User: What chemical problem does a binder face on this cyanobacterial BadM/Rrf2 family transcriptional regulator?

Advisor: The site mixes leucines, isoleucines and a tryptophan with charged and polar side chains, spread over helices and loops. A binder has to cover the greasy parts without stranding nearby charges away from water. All structures and binding outcomes here are computer predictions, not measurements.

User: The binder is a three-helix miniprotein of 63 residues, and these are the sequences.

Target: MIGNRKPFVKETILNLVDDRQRKVLVTVARMKLTTRAHYSVKALLDLSLQPGYGPTSVKAIARRQDIPAPYLEKLLIEMRRAGLVNSVRGALGGYQLARQPGKISLGQILEAVGETIEPLPHHTADAKATEDWVTLTLWRQLHQKLKEALYGISLEDLYYDARSWQAACGEETSFVV

Starting binder: EFSFAERLLIFLSVAIWIAKRRGDPEETRFLERLAERLRENPSEESSEEISEIFEALFRVFFR

This is the structural model for those sequences.
């Protein structure tokens, strides 16, 4: 490995390191996951903090996590269909986790809310089709590794990662638990 | 449903998370820069920029 490249220029950035790292981290966290995925993870993390992992109402989750309630309900319905949450009837009902947080993976959440984990579906008939056979093979290998990684990250992992960031920065993040 | 750029950002997001868990701040910062560039210009990717992204993703995922 030729890690002999000079470090990125840091001295000019030192005055903004915390602010820039924070903005990039928050932006990357929000851009790491689509809005659908981000809200879904927040909702499940919220449930993981409730007594018995719920049940709690859609309105209560939406208020605590600052998510539009109609949008959140659509996501909870999708996650219920995937077996990640259960609905409970009655005046004190709502949604609850169907599994322990350590048994819910990020890959399962993404799949439940319609985030594709499949290879890019682009079918171009341009001049690159033959050259892209090698690229397609590399892309397939990378996609397999991504899938393995996503299914290896649990809701519990995401919880501890978020709390680590809060403790290190000493301030509230966009991730409210 | 996702654009090409959005799918790459998903890969970069996971790669950044892995790099942070490995305690590799240099790789983390590099990946974050790639993601920011892609976010700012999602339809103006050059072949060099795409190659950088794939090389970085392979470095992280196949380590």
């Amino acid at each position: 490995m030729i890690g002999n490249r000079k470090p990125f220029v840091k001295e000019t950035i030192l005055n903004l390191v915390d602010d820039r790292q924070r903005k990039v981290l928050v932006t990357v966290a929000r851009m790491k996951l689509t809005t659908r995925a981000h809200y879904s993870v927040k909702a499940l993390l919220d449930l993981s903090l409730q007594p018995g992992y719920g049940p709690t109402s859609v309105k209560a989750i939406a208020r605590r996590q600052d998510i539009p309630a109609p949008y959140l309900e659509k996501l909870l319905i999708e996650m219920r269909r995937a077996g990640l949450v259960n609905s409970v009837r009655g005046a004190l009902g709502g949604y609850q986790l169907a599994r322990q947080p350590g048994k819910i993976s990020l890959g399962q959440i993404l799949e439940a809310v319609g985030e594709t984990i499949e290879p890019l579906p682009h079918h171009t008939a341009d001049a690159k089709a033959t050259e892209d056979w090698v690229t397609l093979t590399l892309w397939r290998q990378l996609h397999q590794k991504l899938k393995e990684a996503l299914y290896g990250i649990s809701l519990e992992d995401l919880y501890y990662d978020a709390r680590s960031w809060q403790a290190a920065c000493g301030e509230e993040t966009s991730f409210v638990v | 449903e996702f654009s090409f750029a959005e799918r790459l950002l998903i890969f970069l997001s996971v790669a950044i998370w892995i790099a942070k868990r490995r305690g590799d701040p240099e790789e983390t910062r590099f990946l974050e820069r790639l993601a920011e560039r892609l976010r700012e210009n999602p339809s103006e990717e050059s072949s060099e920029e795409i190659s950088e992204i794939f090389e970085a993703l392979f470095r992280v995922f196949f380590r």

Each step makes swaps in the binder's parent sequence, meaning the best design so far. Do Phe4Leu, Leu9Val and Ile16Gln undermine what it does well?

Advisor: No, predicted binding keeps pace, and the parent stays. In this first-helix trio, position 4 moves from target Leu120 to Trp139 as the pose shifts, position 9 loses a faint touch on target Lys32, and position 16 stays clear of the target.

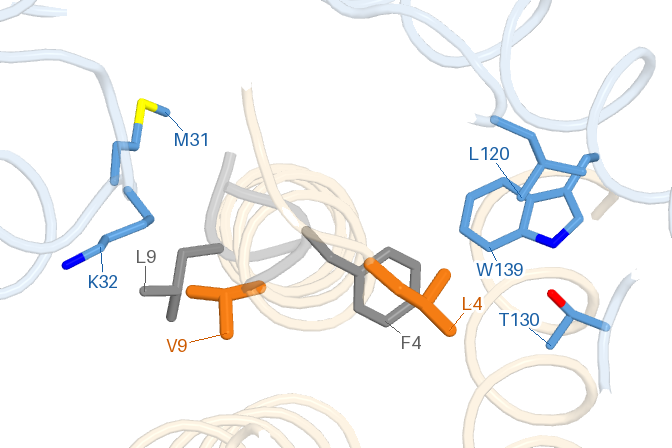
Phe4Leu and Leu9Val with target Lys32, Leu120 and Trp139; old side chains are gray, new ones orange and target residues blue. Dashes in these pictures mark polar contacts in a single prediction; the description keeps to bonds found in a majority of the models.

User: Does Phe11His with Leu57Gly retain, exceed or fall short of the parent's binding?

Advisor: It is predicted to fall short. Binder Phe11, on the first helix, lies against target Trp139, Leu142, His143 and Leu146, and binder Leu57, on the third, also meets Leu142. The variant has no reliable pose. A more polar ring and a missing side chain plausibly leave this greasy patch poorly covered.

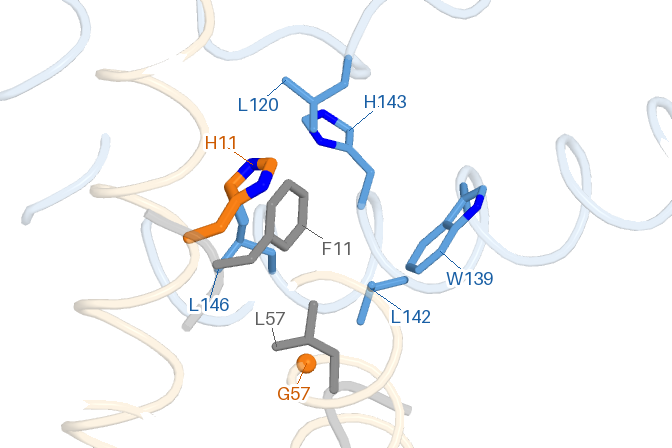
Phe11His and Leu57Gly with target Trp139, Leu142, His143 and Leu146.

User: Do Ser13Tyr, Lys20Ala and Phe62Leu make the binder stick better?

Advisor: No, modelled binding worsens. Binder Ser13 sits against target Lys32, Lys20 has no lasting contact, and Phe62 covers target Gln141, Leu142 and Lys145. Crowding at 13 or reduced coverage at 62 could be responsible, but the new pose is too uncertain to tell.

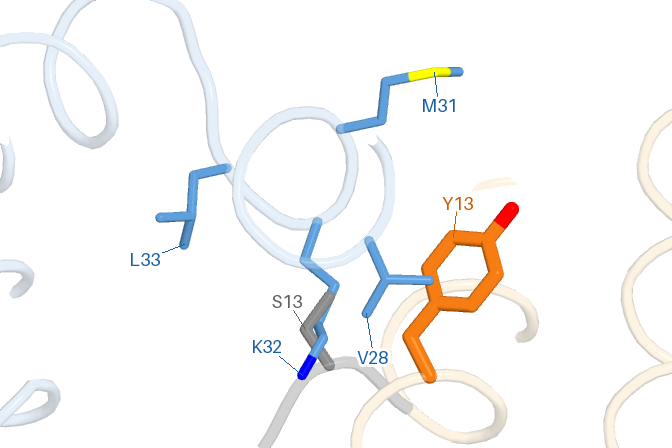
Ser13Tyr with target Met31, Lys32 and Leu33.

User: Is Arg7Glu with Trp17Glu likely to gain or lose affinity?

Advisor: It is expected to lose affinity. Binder Arg7 rests on target Leu120, while Trp17 contacts target Ile153 and hydrogen-bonds to Asp161. No dependable pose emerges, but glutamate at 17 would give up the ring and bring negative charge toward that aspartate.

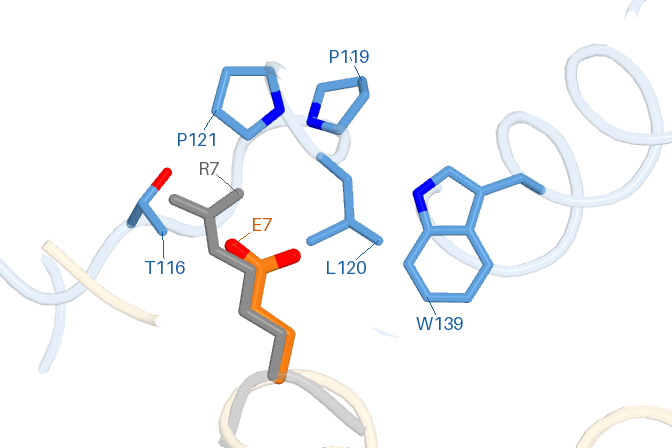
Arg7Glu, overlaid on the parent's pose, with target Leu120, Pro121 and Trp139.

User: Does Phe30Glu with Glu49Leu outperform the parent?

Advisor: No, they perform alike in the predictions, so the parent stays. The pose shifts, but these positions, on the second and third helices, hold no steady contact with the target before or after.

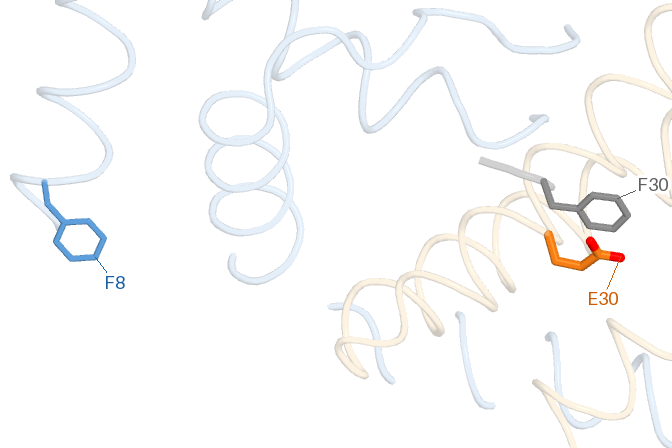
Phe30Glu with target Phe8.

User: Does the binder bind better with Arg29Gln?

Advisor: No, computed binding is about the same, and the swap is not kept. Neither side chain at this second-helix position engages the target, so the charge appears dispensable, although the pose moves.

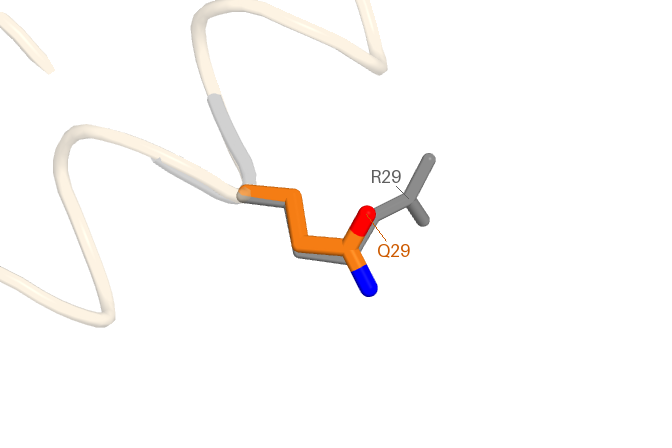
Arg29Gln, with the old binder overlaid on the new pose and no target residue near enough to draw.

User: Do Ser13Asn and Leu57Asp undermine the parent's binding?

Advisor: Yes, severely, according to the prediction. The parent's Ser13 meets target Lys32 and its Leu57 meets target Leu142; the variant has no trustworthy pose. Burying aspartate against leucine would be costly, although the swap at 13 may contribute too.

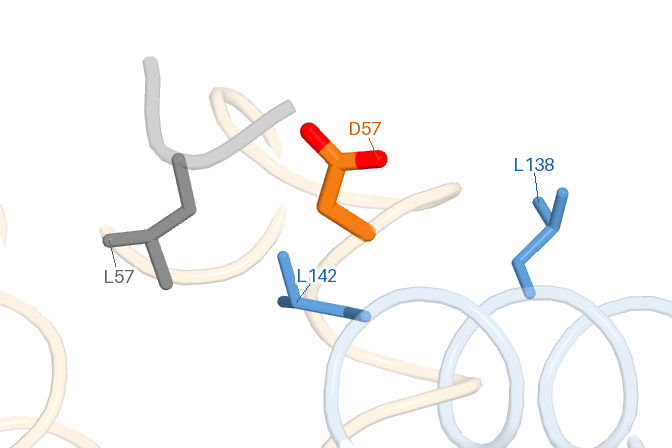
Leu57Asp, overlaid on the parent's pose, with target Leu138 and Leu142.

User: Does Ile16Leu with Phe62Tyr retain, exceed or fall short of the parent's binding?

Advisor: It retains it in the model, and the parent stays. Position 16 remains off the target. Binder Tyr62 keeps target Lys145 but lets go of Gln141 and Leu142. In the shifted pose, binder Phe58 picks up target Gln141 and Trp17 reaches target Met31, perhaps compensating, while binder Lys20 approaches the similarly charged target Arg30.

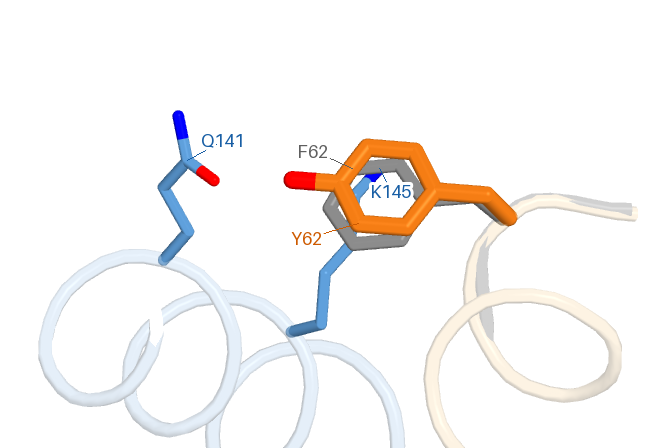
Phe62Tyr, with the old binder overlaid on the new pose, beside target Gln141 and Lys145.

User: Do Ser13Ile and Val14Tyr make the binder stick better?

Advisor: No, predicted binding gets worse. These small first-helix residues meet target Lys32 and Leu146, respectively. Both replacements are bulkier and may not fit, though without a credible pose that remains an inference.

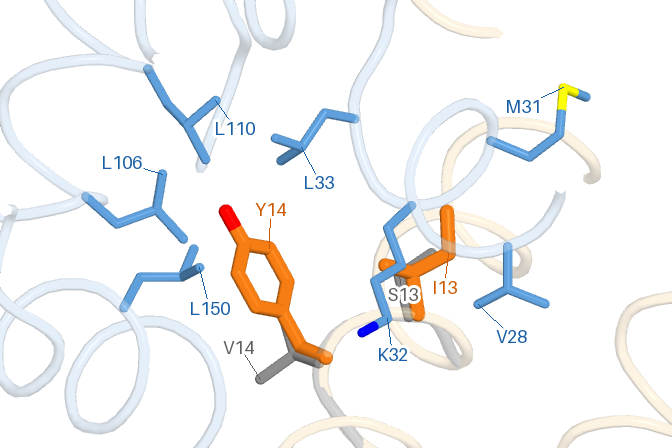
Ser13Ile and Val14Tyr, overlaid on the parent's pose, with target Met31, Lys32, Leu110 and Leu150.

User: Is Leu8Phe with Phe11Arg likely to gain or lose affinity?

Advisor: The prediction is a loss. Binder Leu8 leans on target Trp139, beside the patch that Phe11 covers. The variant cannot be placed with confidence. Arginine would bring charge onto target Leu142 and Leu146, a plausible penalty that cannot be separated from the added bulk at 8.

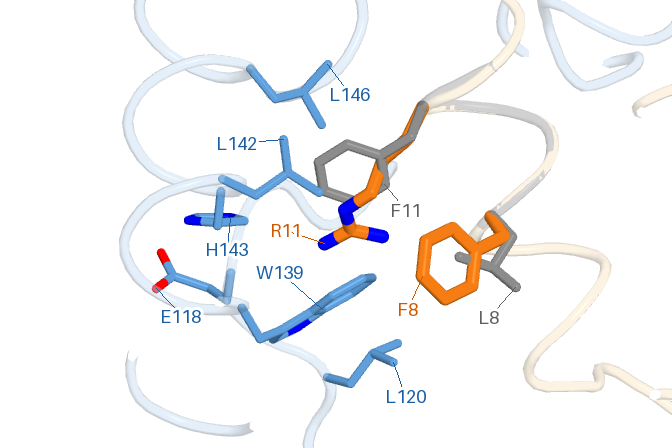
Leu8Phe and Phe11Arg, overlaid on the parent's pose, with target Trp139, Leu142 and Leu146.

User: Does Ile10Asp with Phe30Asn outperform the parent?

Advisor: No, their modelled binding is alike, and the parent stays. Binder Ile10 only grazes target Lys32; after a pose shift, Asp10 grazes Met31, Lys32 and Leu146. Position 30 remains uninvolved. Such light contact may explain why a charge is tolerated.

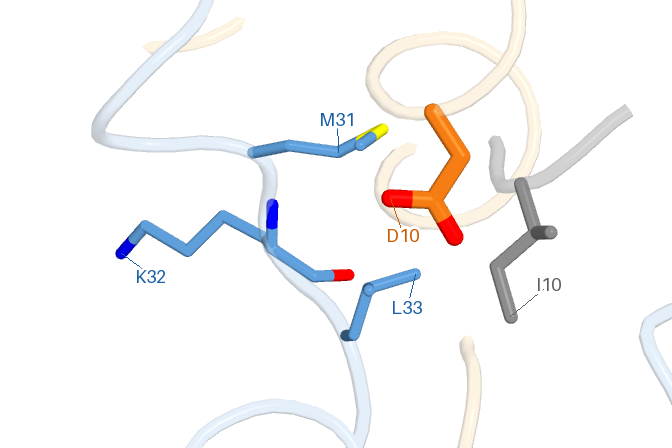
Ile10Asp with target Met31, Lys32 and Leu33.

User: Does the binder bind better with Glu32Asp?

Advisor: No, it is predicted to bind about equally, so the swap is dropped. The pose shifts, but this second-helix acid finds no steady target partner at either length.

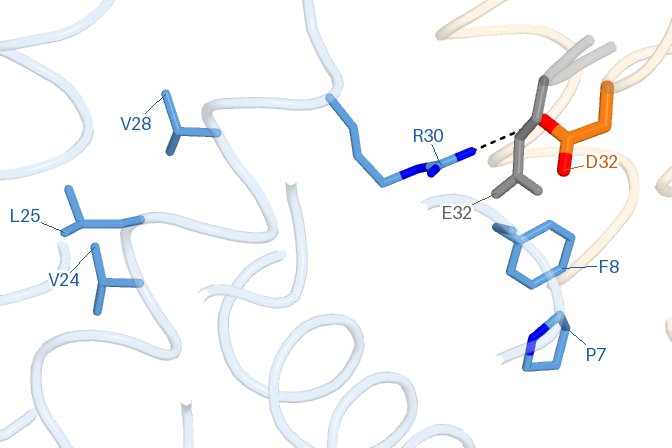
Glu32Asp with target Phe8, Val28 and Arg30.

User: Do Phe2Met and Arg39Phe undermine what the parent does well?

Advisor: No, they improve its predicted binding, and this becomes the parent sequence. Position 2, in the opening loop, loses its contact with target Thr34, and position 39, on the second helix, has no steady contact either way. The pose shifts, but these contacts do not explain the gain.

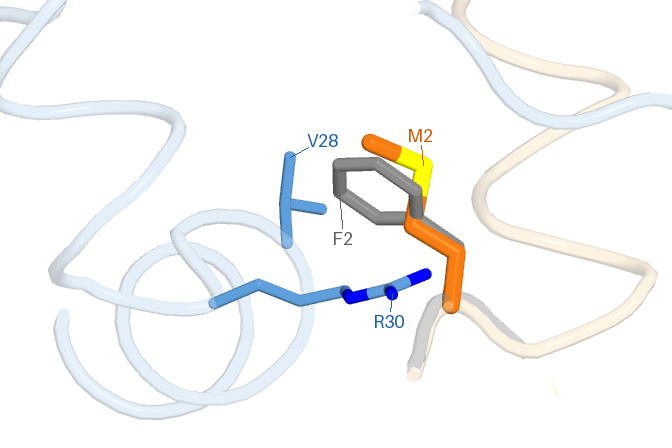
Phe2Met, with the old binder overlaid on the new pose, beside target Val28 and Arg30.

User: Does Phe54Gln retain, exceed or fall short of this parent's binding?

Advisor: It exceeds it in the prediction and is carried forward. On the third helix, binder Phe54 lies against target Trp139 and Leu142; Gln54 keeps Trp139 and trades Leu142 for Leu138 as the pose shifts. The gain belongs to this swap alone. Possibly a slimmer, flexible side chain lets the helices settle more comfortably.

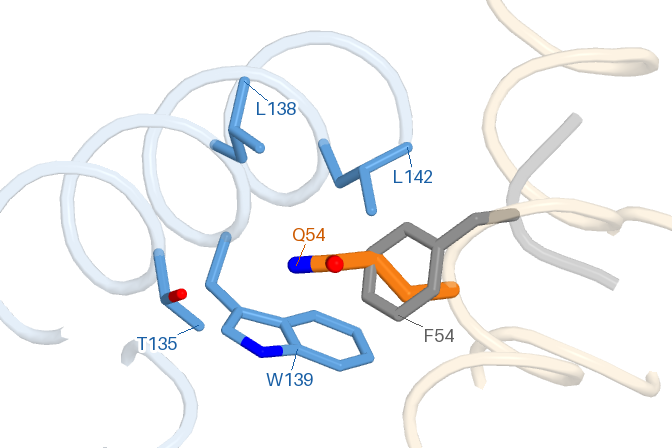
Phe54Gln with target Leu138, Trp139 and Leu142.

User: Do Phe11Leu and Ser46Asp make the binder stick better?

Advisor: No, computed binding is far worse. Binder Leu11 keeps target Leu120, Leu142 and Leu146 but exchanges His143 for Trp139, and binder Ile10 loses target Leu146. Loop position 46 stays off the target. With the histidine and arginine results, this suggests that position 11 needs a large nonpolar ring, though none of those swaps comes alone.

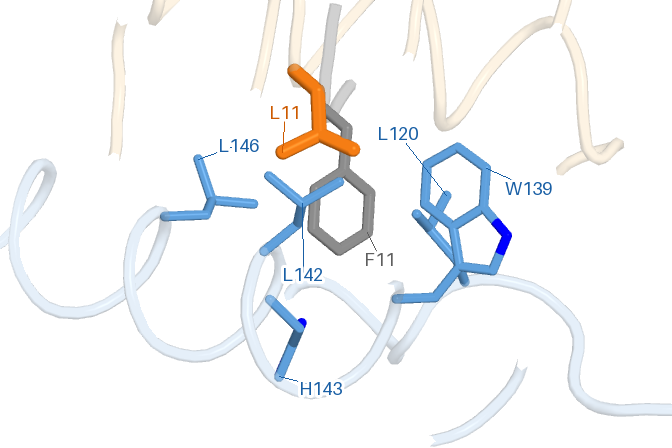
Phe11Leu with target Leu120, Trp139, Leu142, His143 and Leu146.

User: Is Phe4His with Trp17Ile likely to gain or lose affinity?

Advisor: It is expected to lose a great deal. Binder Phe4 rests on target Leu120 and His123, whereas His4 merely brushes that loop. Binder Trp17 spans target Met31, Ile153 and Asp157; Ile17 reaches only Ile153. In the shifted pose, a new hydrogen bond from binder Arg21 to the backbone of target Gly152 apparently cannot offset the thinner coverage at both ends of the helix.

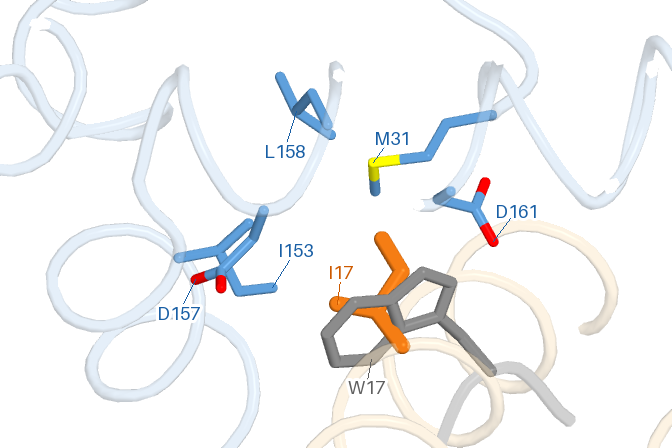
Trp17Ile with target Met31, Ile153, Asp157 and Asp161.

User: Does Ile10Leu with Lys20Arg outperform the parent?

Advisor: Yes, it does in the model, and both swaps are kept. Binder Ile10 meets target Leu146, while Leu10 also reaches Leu110 and Leu150. Binder Val14 gains target Leu150, and Trp17 gains target Leu158. This wider nonpolar contact probably outweighs two apparent costs: position 20, previously free, now sits near the like charge of target Arg30, and binder Arg21 loses its salt bridge to target Asp157.

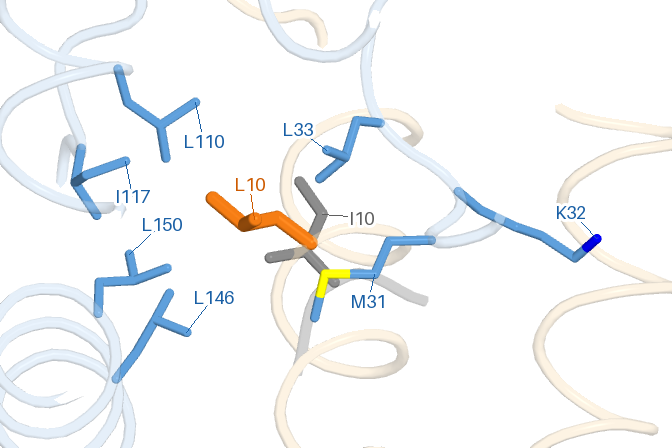
Ile10Leu with target Leu110, Leu146 and Leu150.

User: Does the binder bind better with Glu1Ser, Arg7Tyr and Ser51Ala?

Advisor: Yes, predicted binding is better, making this the parent sequence. Binder Arg7 rests on target Leu120, whereas Tyr7 fits against Ile117, Pro121, His143 and Leu146 and hydrogen-bonds to His143. Position 1 loses a slight touch on target Gly114, and 51 stays clear. Binder Phe4 and Ile50 gain target His123, while Leu10, Val14 and Phe61 lose target Leu146, Leu150 and Leu142, respectively. Tyrosine, combining a ring with a hydroxyl, is the likeliest contributor, but it is not isolated.

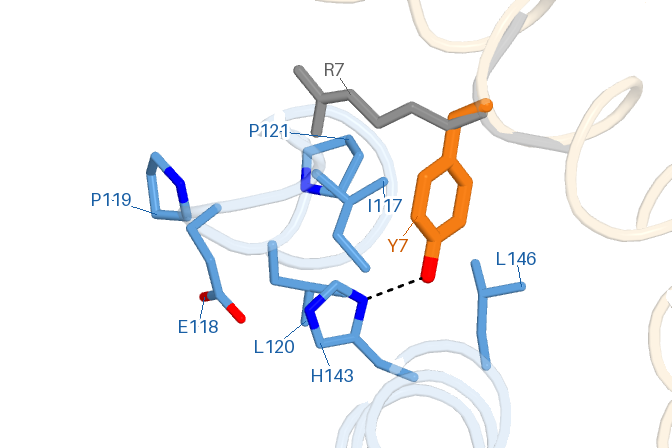
Arg7Tyr with target Ile117, Pro121, His143 and Leu146.

User: Do Leu57Tyr and Phe62Gln undermine the parent's binding?

Advisor: Yes, predicted binding drops sharply. Position 57 leaves target Trp139 and Leu142 for Lys145, and Gln62 only skims Lys145, giving up Gln141 and Leu142. As the pose shifts, binder Val14 regains target Leu150, but Phe4, Tyr7 and Phe11 lose target His123, Pro121 and Trp139, respectively. Loosening the third helix's hold on target Leu142 seems to unsettle the first helix too.

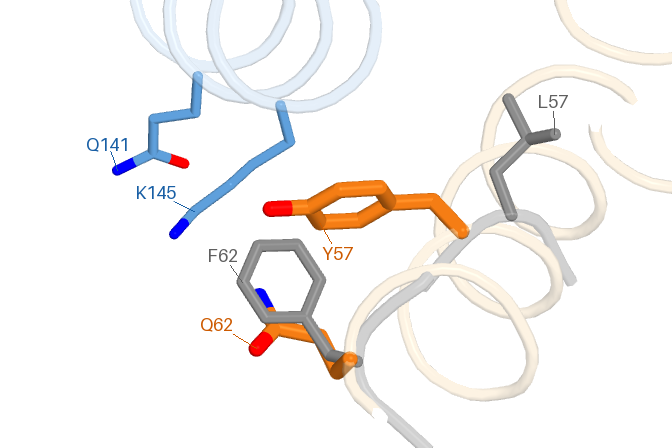
Leu57Tyr and Phe62Gln, with the old binder overlaid on the new pose, beside target Gln141 and Lys145.

User: Which design is best overall?

Advisor: The one carrying Glu1Ser, Phe2Met, Arg7Tyr, Ile10Leu, Lys20Arg, Arg39Phe, Ser51Ala and Phe54Gln. It is predicted to bind far better than the start, with a confidently modelled interface.

Its sequence is: SMSFAEYLLLFLSVAIWIARRRGDPEETRFLERLAERLFENPSEESSEEIAEIQEALFRVFFR

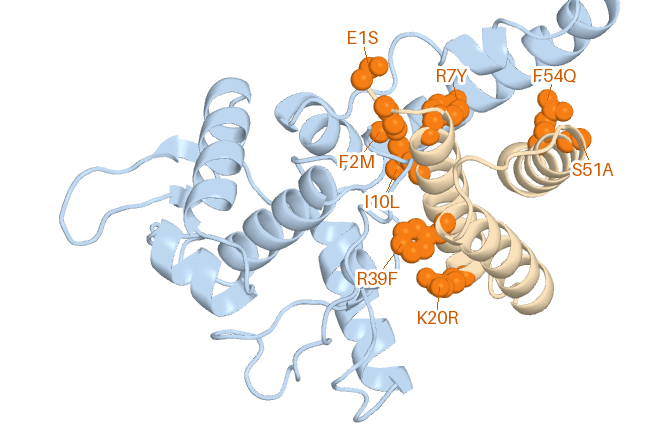
The whole final complex, with the target pale blue, the binder pale orange and side chains that differ from the start as orange spheres.

User: What does this target want from a binder?

Advisor: The predictions favor nonpolar coverage of the target helix bearing Trp139, Leu142 and Leu146. Binder Phe11 sits at the center, flanked by Leu8 and Val14, while Leu57, Phe58 and Phe62 close around target Leu142. At 54, glutamine does better than phenylalanine.

Around that core, they favor binder Tyr7 for its hydrogen bond to target His143, Leu10 against target Leu110 and Leu150, and the broad ring of Trp17 across target Met31, Ile153, Asp157 and Asp161. A small serine suits 13, where it finally hydrogen-bonds to the backbone of target Lys32. Binder Met2 ends up against target Glu115 and Ile117, and Phe39 against target Lys32.

They disfavor charged or smaller side chains at 11 and 17, added bulk at 13 and 14, and glycine, aspartate or tyrosine at 57. Those warnings all come from combined swaps, so each individual position's share remains uncertain.